User: The target is bacterial holo-[acyl-carrier-protein] synthase.

Target sequence: MIRGVGLDAIELQRIERACRRQPRFIERILTPAERDYCLRAPRLMVQRVAGRWAAKEAIAKAVGRPLRWQEVEILPDERGTPCVQLYGYSAQLAGEGRWLVSITHTRTDALALALWIVEP

Starting minibinder: GESIFANEPPTEASELRRWLRALAEQSPEGRRDARALFALADSTDDPEIRRAIGIQARRVYRALQ

Modelled complex:
């Protein structure tokens, strides 16, 4: 059963600006593993950060309640598919079932869609 | 009236694109949202993600009514 669906988009330039203006921005919104993933490819860093931002926002929309940035972790599996892991308070709200997330970008935006599936 | 959005949300790429085109024809708001959904549809081969895109398209369509 699909329990929730969320969509979010964020301008890459807004993320780039936030990273430049706020030295701890990525530490605030990304888990340590996500930060390592994003920083590993400097030319893709803004895209990867923006993608995680949009994905976390989409997940919160699918839940219908705010989640905690550090308790939502989105990393690729061996095929490059984004996989969601929830922790702590956010897992208490939305950890039941499974999550499907799709992340893409245009030249100007990162886009994410999140699907919350709970089996009967 | 009936609409394409009353059907089961699609899992096949060609049918999903037909839904997104129909959404884009509704209004400037529908066109903006359809553009985002097209980009997501082009980035996935997963039929469940396609179904979710269709569900979102139907949600946007109904909100515009």
């Amino acid at each position: 059963m699909i329990r929730g669906v969320g969509l979010d988009a964020i301008e890459l330039q807004r993320i780039e600006r936030a990273c430049r203006r706020q030295p701890r921005f990525i530490e605030r919104i990304l888990t340590p593993a996500e930060r390592d993933y994003c920083l590993r490819a400097p030319r893709l860093m803004v895209q990867r950060v923006a993608g995680r931002w949009a994905a976390k926002e989409a997940i919160a929309k699918a839940v219908g309640r705010p989640l905690r940035w550090q308790e939502v972790e989105i990393l690729p599996d061996e095929r490059g598919t984004p996989c969601v892991q929830l922790y702590g308070y956010s897992a208490q709200l939305a950890g039941e079932g499974r999550w499907l997330v799709s992340i893409t970008h245009t030249r100007t935006d990162a886009l994410a869609l999140a699907l919350w599936i709970v089996e009967p | 009236g009936e609409s394409i959005f009353a059907n089961e949300p699609p899992t096949e790429a060609s049918e999903l694109r037909r839904w997104l085109r129909a959404l884009a024809e509704q209004s400037p708001e529908g066109r903006r949202d359809a553009r985002a959904l097209f980009a997501l549809a082009d980035s996935t081969d997963d039929p469940e993600i396609r179904r979710a895109i269709g569900i979102q398209a139907r949600r946007v369509y109904r909100a515009l009514q």

Advisor: All structures and outcomes here are predicted, and none comes from a measurement.

User: Is the binder's N7R mutant a poorer binder of the target than the starting design?

Advisor: Yes, it is predicted to be poorer. Binder N7 sits in a loop and has no lasting contact with the target. With a longer, positively charged arginine there, the binder has no reliable placement. No contact of the asparagine explains the decline.

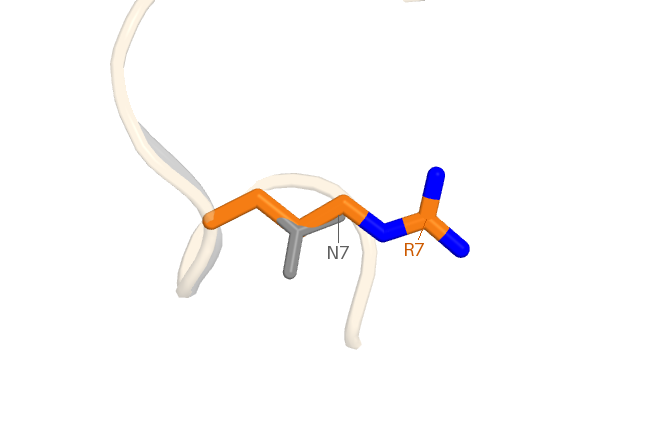
N7R is overlaid on the earlier design's pose, with the old side chain gray and the new one orange; target residues, blue in close-ups, are too distant to appear. The close-ups each come from a single predicted structure, whose polar contacts are dashed; the description keeps to bonds found in a majority of the models.

User: Up, down, or flat: how does A39N affect binding?

Advisor: Down, in the prediction. A39, on the binder's second helix, just grazes target T104 and L111. Asparagine is larger and needs hydrogen-bond partners, which may suit a spot beside leucine poorly, though the mutant's pose is too uncertain to tell.

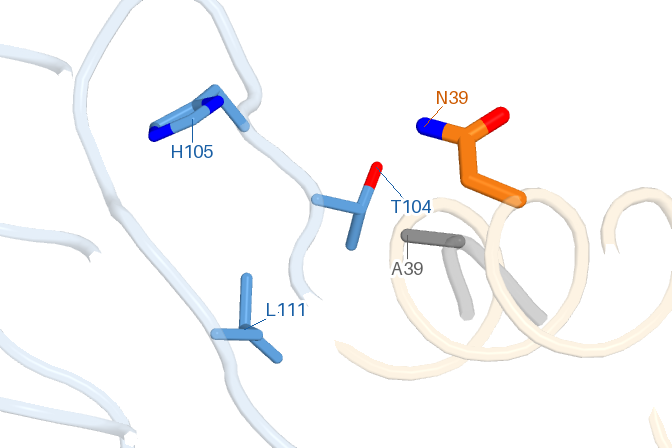
A39N is shown with target T104, H105 and L111.

User: Give me a call on A39Q: keep, cut, or indifferent?

Advisor: Cut; predicted binding worsens. Glutamine carries the same amide on a longer arm, and alanine's light touch on target T104 and L111 again gives way to an uncertain pose. Both results suggest that a small side chain fits here better than an amide.

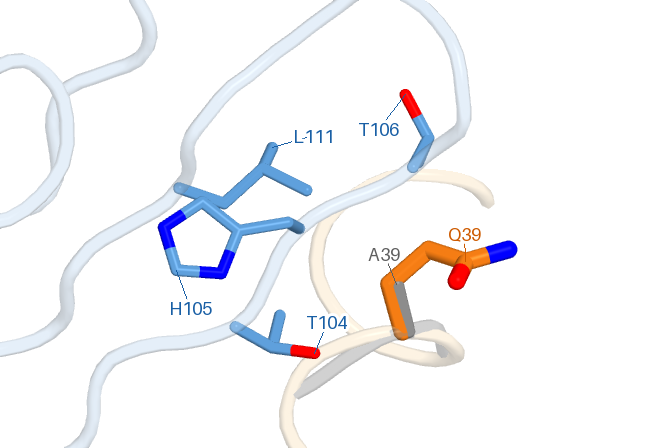
A39Q is shown with target T104, H105, T106 and L111.

User: Is R59I likely to strengthen binding?

Advisor: No, it is expected to weaken it. R59, on the binder's third helix, hydrogen-bonds to the backbone of target V5. An isoleucine side chain cannot make that bond, and the mutant has no clear docking position. That alone does not show whether losing arginine or adding a hydrophobic group is responsible.

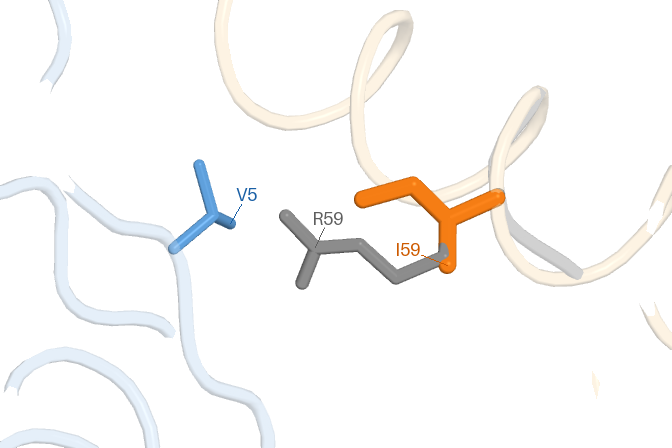
R59I is overlaid on the earlier design's pose beside target V5.

User: Is binding lost with I55F?

Advisor: Yes, modelled binding declines. Binder I55, on the third helix, brushes target I2 and V5. Phenylalanine is hydrophobic like those neighbors, yet no dependable complex emerges, perhaps because its rigid ring is the wrong shape for the space.

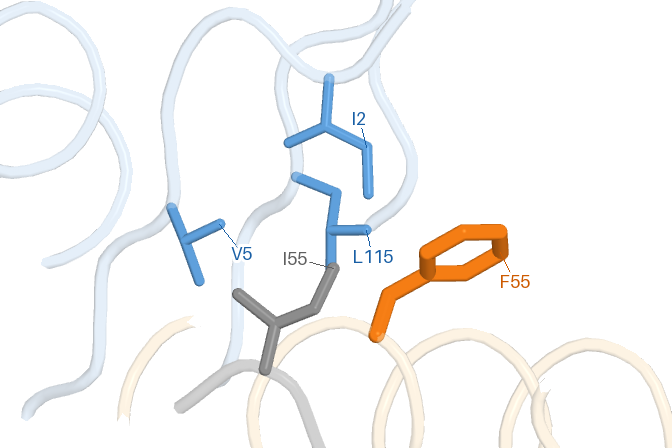
I55F is shown with target I2, V5 and L115.

User: Is the R59W mutant a poorer binder than the working design?

Advisor: Yes, poorer by prediction. Tryptophan replaces the arginine that bonds to the target's V5 backbone, and the binder's placement becomes doubtful. Together with isoleucine, it hints that hydrophobic side chains are unwelcome at binder position 59, at least in the starting sequence.

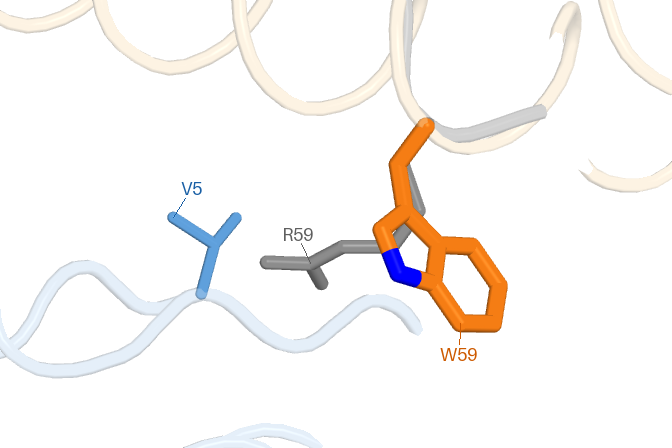
R59W is overlaid on the earlier design's pose beside target V5.

User: Does A36G send binding up, down, or leave it flat?

Advisor: Down, as computed, so the starting sequence remains the working design. Binder A36, on the second helix, lightly touches target L111. Glycine removes that methyl group and makes the backbone more flexible. Either could matter, but the mutant has no settled pose from which to judge.

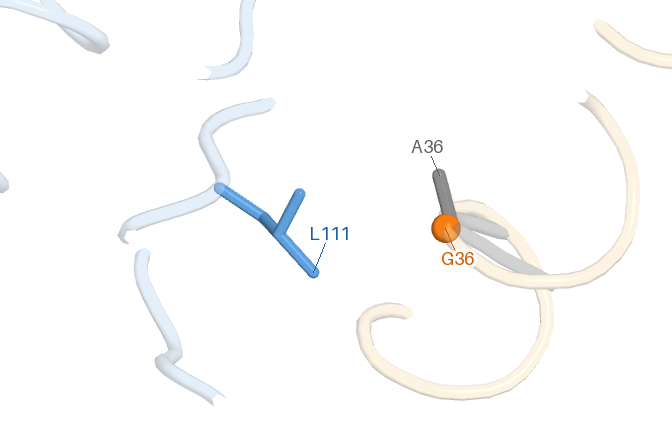
A36G is overlaid on the earlier design's pose beside target L111.

User: What is the call on A52G: keep, cut, or indifferent?

Advisor: Keep; predicted binding improves greatly, and this mutant becomes the working design. A52, on the binder's third helix, rests against target L115, whereas G52 only skims target I2, V5, L113 and L115. New packing appears elsewhere, with binder L37 against target L7 and binder I55 against target V5.

Glycine usually costs a helix some stability. Here, removing the methyl group plausibly lets the helix lie closer to the target's strands, bringing larger hydrophobic side chains within reach of their partners.

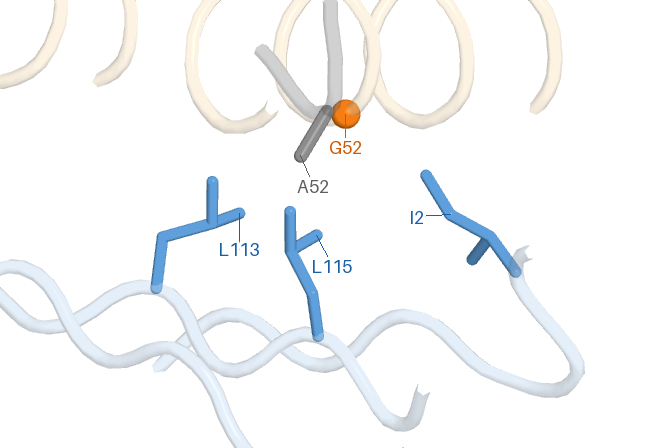
A52G is shown with target I2, L113 and L115.

User: Is adding I53F likely to strengthen binding?

Advisor: No, it is predicted to weaken it sharply. Binder I53, next to the new glycine, makes only glancing contact with target L113. With phenylalanine, the binder cannot be placed reliably. If the third helix needs to lie close to the strands, a bulky ring could obstruct it.

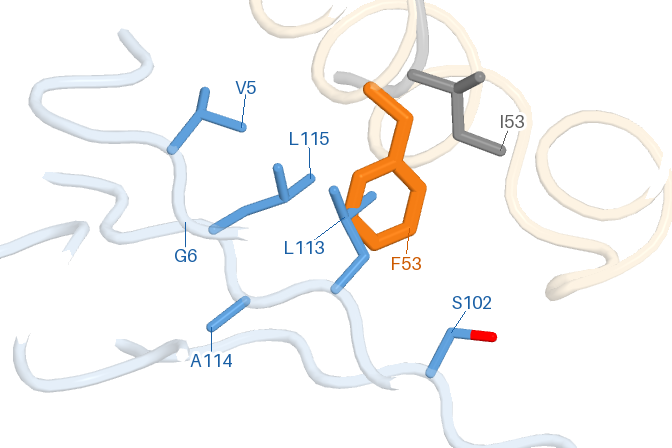
I53F is overlaid on the earlier design's pose among target V5, G6, S102, L113, A114 and L115.

User: Is binding lost with L40Y?

Advisor: Yes, computed binding falls steeply. L40, on the binder's second helix, nestles among target S102, T104, L111, A112 and L113, and no convincing pose remains with tyrosine. Leucine seems well matched to this patch, where a longer ring with a polar hydroxyl may be hard to bury.

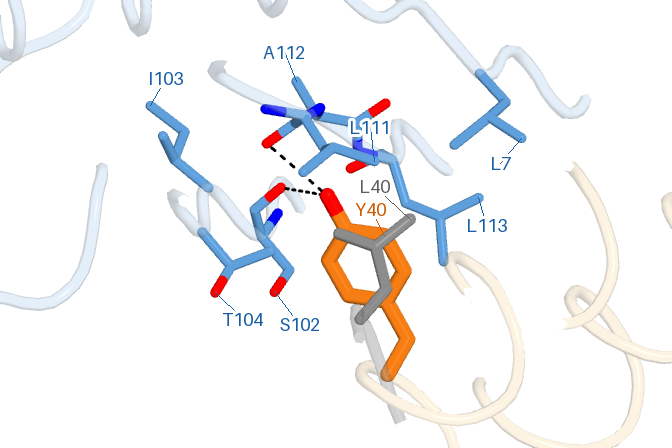
L40Y is shown with target residues including S102, T104, L111, A112 and L113.

User: Does Q26R make a poorer binder than the working design?

Advisor: No, it is predicted to make a better one, and the working design becomes Q26R/A52G. Position 26 is on the binder's first helix, where neither glutamine nor arginine keeps contact with the target. Elsewhere, binder R51 gains packing against target I2, while binder S43 loses a hydrogen bond to target S102. The effect looks indirect, perhaps through charge or helix arrangement, and the contacts do not settle it.

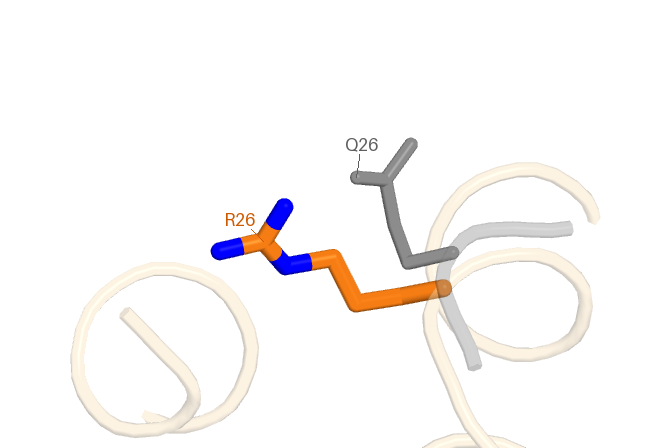
Q26R is shown with no target residue near enough to draw.

User: Up, down, or flat for I53H?

Advisor: Far down, in the prediction. Binder I53 only grazes target L113, yet histidine leaves the complex poorly defined. Both a polar ring and a nonpolar ring fare badly here, suggesting that isoleucine's shape matters, either at the interface or in the binder's own packing.

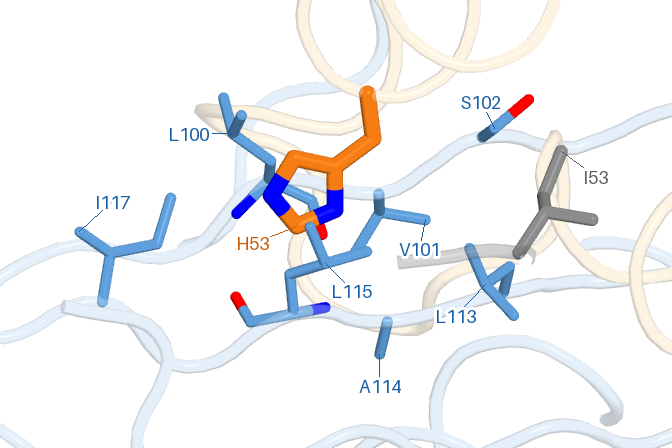
I53H is overlaid on the earlier design's pose among target residues including L100, S102, L113 and L115.

User: Keep, cut, or indifferent on A6D?

Advisor: Cut; modelled binding worsens greatly. Neither alanine nor aspartate at this binder loop position stays in touch with the target. Binder R51 loses its packing against target I2, but that may only accompany the decline. The added negative charge might disturb the loop; the contacts leave so large an effect unexplained.

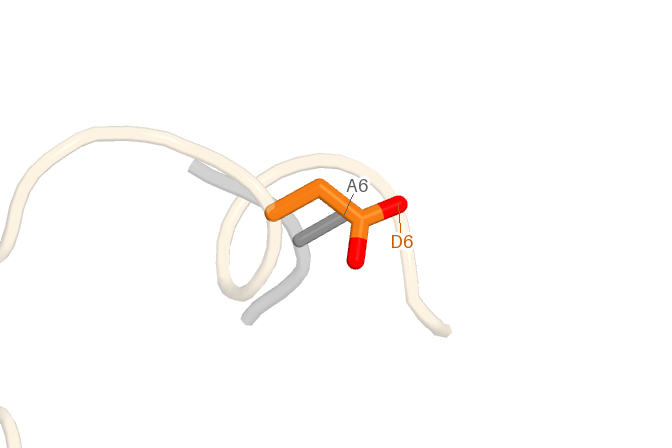
A6D is shown with no target residue near enough to draw.

User: Is I49F likely to strengthen binding?

Advisor: No, it is expected to weaken it considerably. Binder I49, on the third helix, lies against target L100 and S102. Phenylalanine keeps those partners and also reaches target V101 and L115, so touching more of the target does not guarantee a better fit. The ring may prop the helix in a less favorable position.

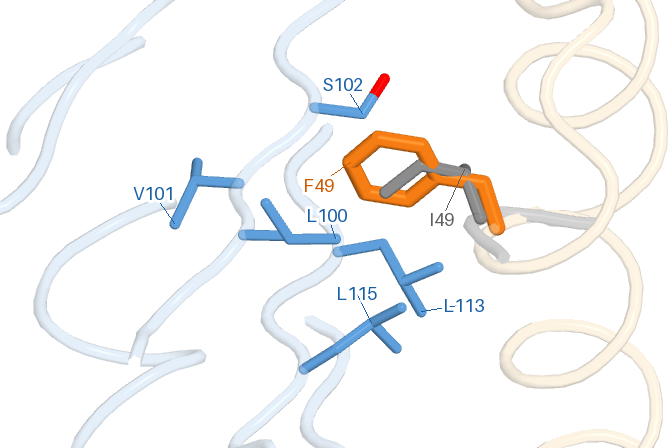
I49F is shown with target L100, V101, S102, L113 and L115.

User: Is binding lost with R51A?

Advisor: No, it is predicted to be roughly preserved. On the binder's third helix, R51 packs against target I2, which alanine scarcely reaches. Meanwhile, binder I53 gains packing against target L113. Either that compensates or the arginine contact contributes little. With no clear gain, the working design retains R51.

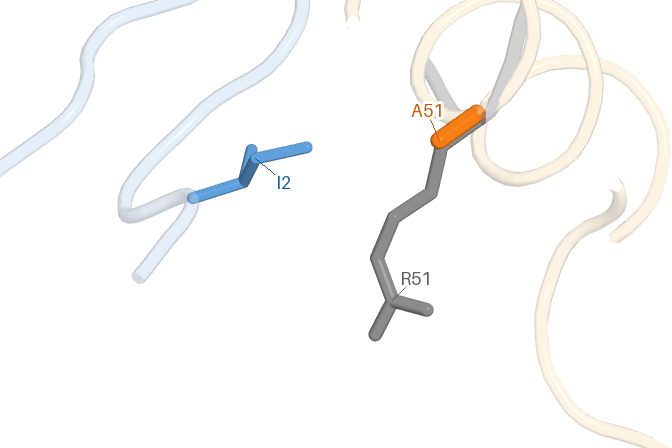
R51A is shown with target I2.

User: Is the V60S mutant a poorer binder than the working design?

Advisor: No, it is computed to be better, and the working design becomes Q26R/A52G/V60S. Neither valine nor serine at this position on the binder's third helix has a persistent target contact, so the contacts offer no explanation. Replacing a branched hydrophobic side chain with a small polar one might alter how the binder's helices settle together.

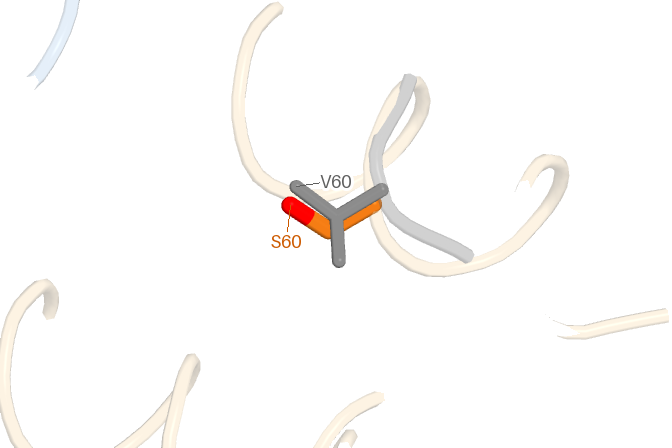
V60S is shown with no target residue near enough to draw.

User: Up, down, or flat: what does S43N do?

Advisor: Flat, by prediction, so S43 stays. On the binder's second helix, both serine and asparagine sit against target T104, and asparagine adds a hydrogen bond to the backbone of target I103. Polar groups must shed water to pair with each other, which may cancel the benefit of that bond.

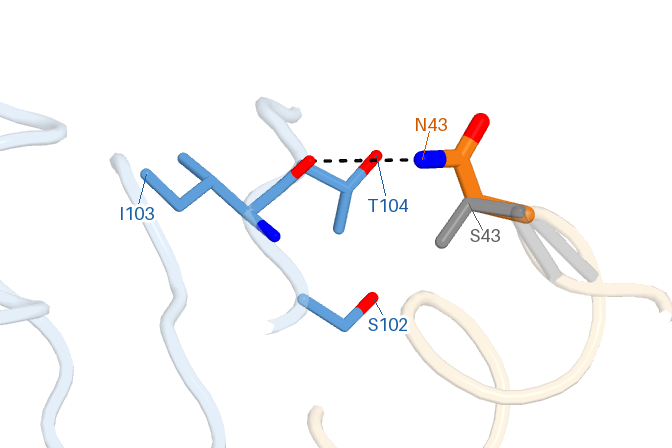
S43N is shown with target S102, I103 and T104.

User: Give me a call on R59E: keep, cut, or indifferent?

Advisor: Indifferent; predicted binding is about level, and R59 stays. Glutamate gives up the hydrogen bond to the target's V5 backbone and finds no stable target partner, while binder Q56 gains packing against target L113. The bond therefore appears dispensable in this design. Isoleucine and tryptophan may fare worse because they are hydrophobic, but those mutations are made in the starting sequence, so the comparison is imperfect.

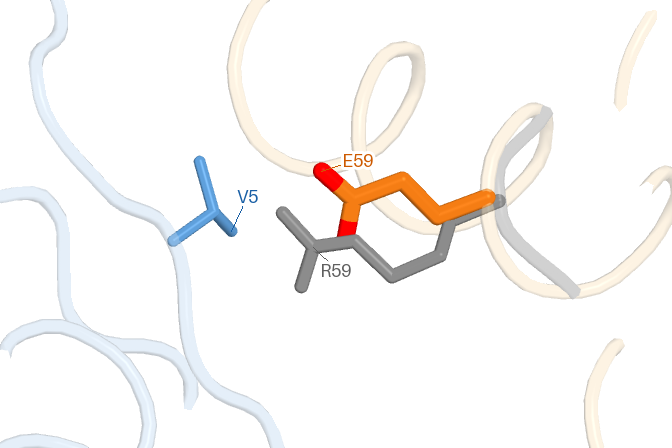
R59E is shown with target V5.

User: Which design is best overall?

Advisor: Q26R/A52G/V60S, which is predicted to bind far better than the start and has a confidently modelled interface. A52G gives the largest step.

Final sequence: GESIFANEPPTEASELRRWLRALAERSPEGRRDARALFALADSTDDPEIRRGIGIQARRSYRALQ

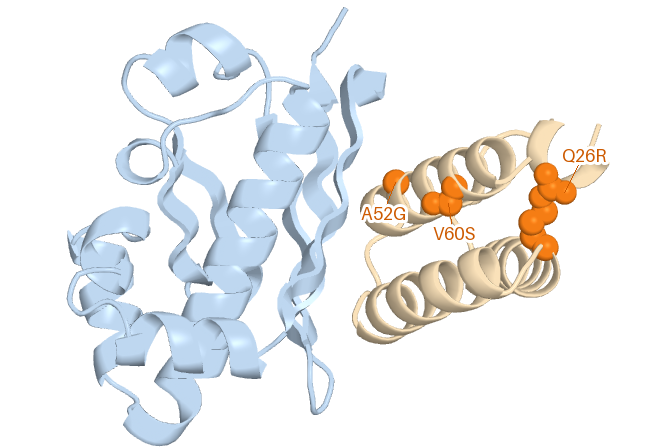
The whole final complex is shown with the target pale blue, the binder pale orange and the side chains that differ from the start as orange spheres.

User: What does this target want from a binder?

Advisor: The predictions favor helices lying close against its largely hydrophobic strands, with aliphatic side chains doing most of the packing. On the binder's second helix, L40 covers target S102, T104 and L111 through L113, and L37 meets target L7. On the third, I49 meets target L100 and S102, I53 meets target L113, and I55 meets target I2 and V5. Small residues are favored among these: glycine at binder position 52, and alanine at 36 and 39.

Polar side chains complete the interface. Binder E48 forms a salt bridge with target R98 and leans on target L100, and binder Q56 lies against target L7, though no mutant tests either. Binder S43, R51 and R59 contact target T104, I2 and the V5 backbone, respectively, and each tolerates a replacement. Away from the interface, arginine at binder position 26 and serine at 60 are favored for unclear reasons.

In the binder, the predictions argue against the aromatic replacements tried at 40, 49, 53 and 55, amides at 39, glycine at 36, hydrophobic residues at 59, and the loop charges added by A6D and N7R.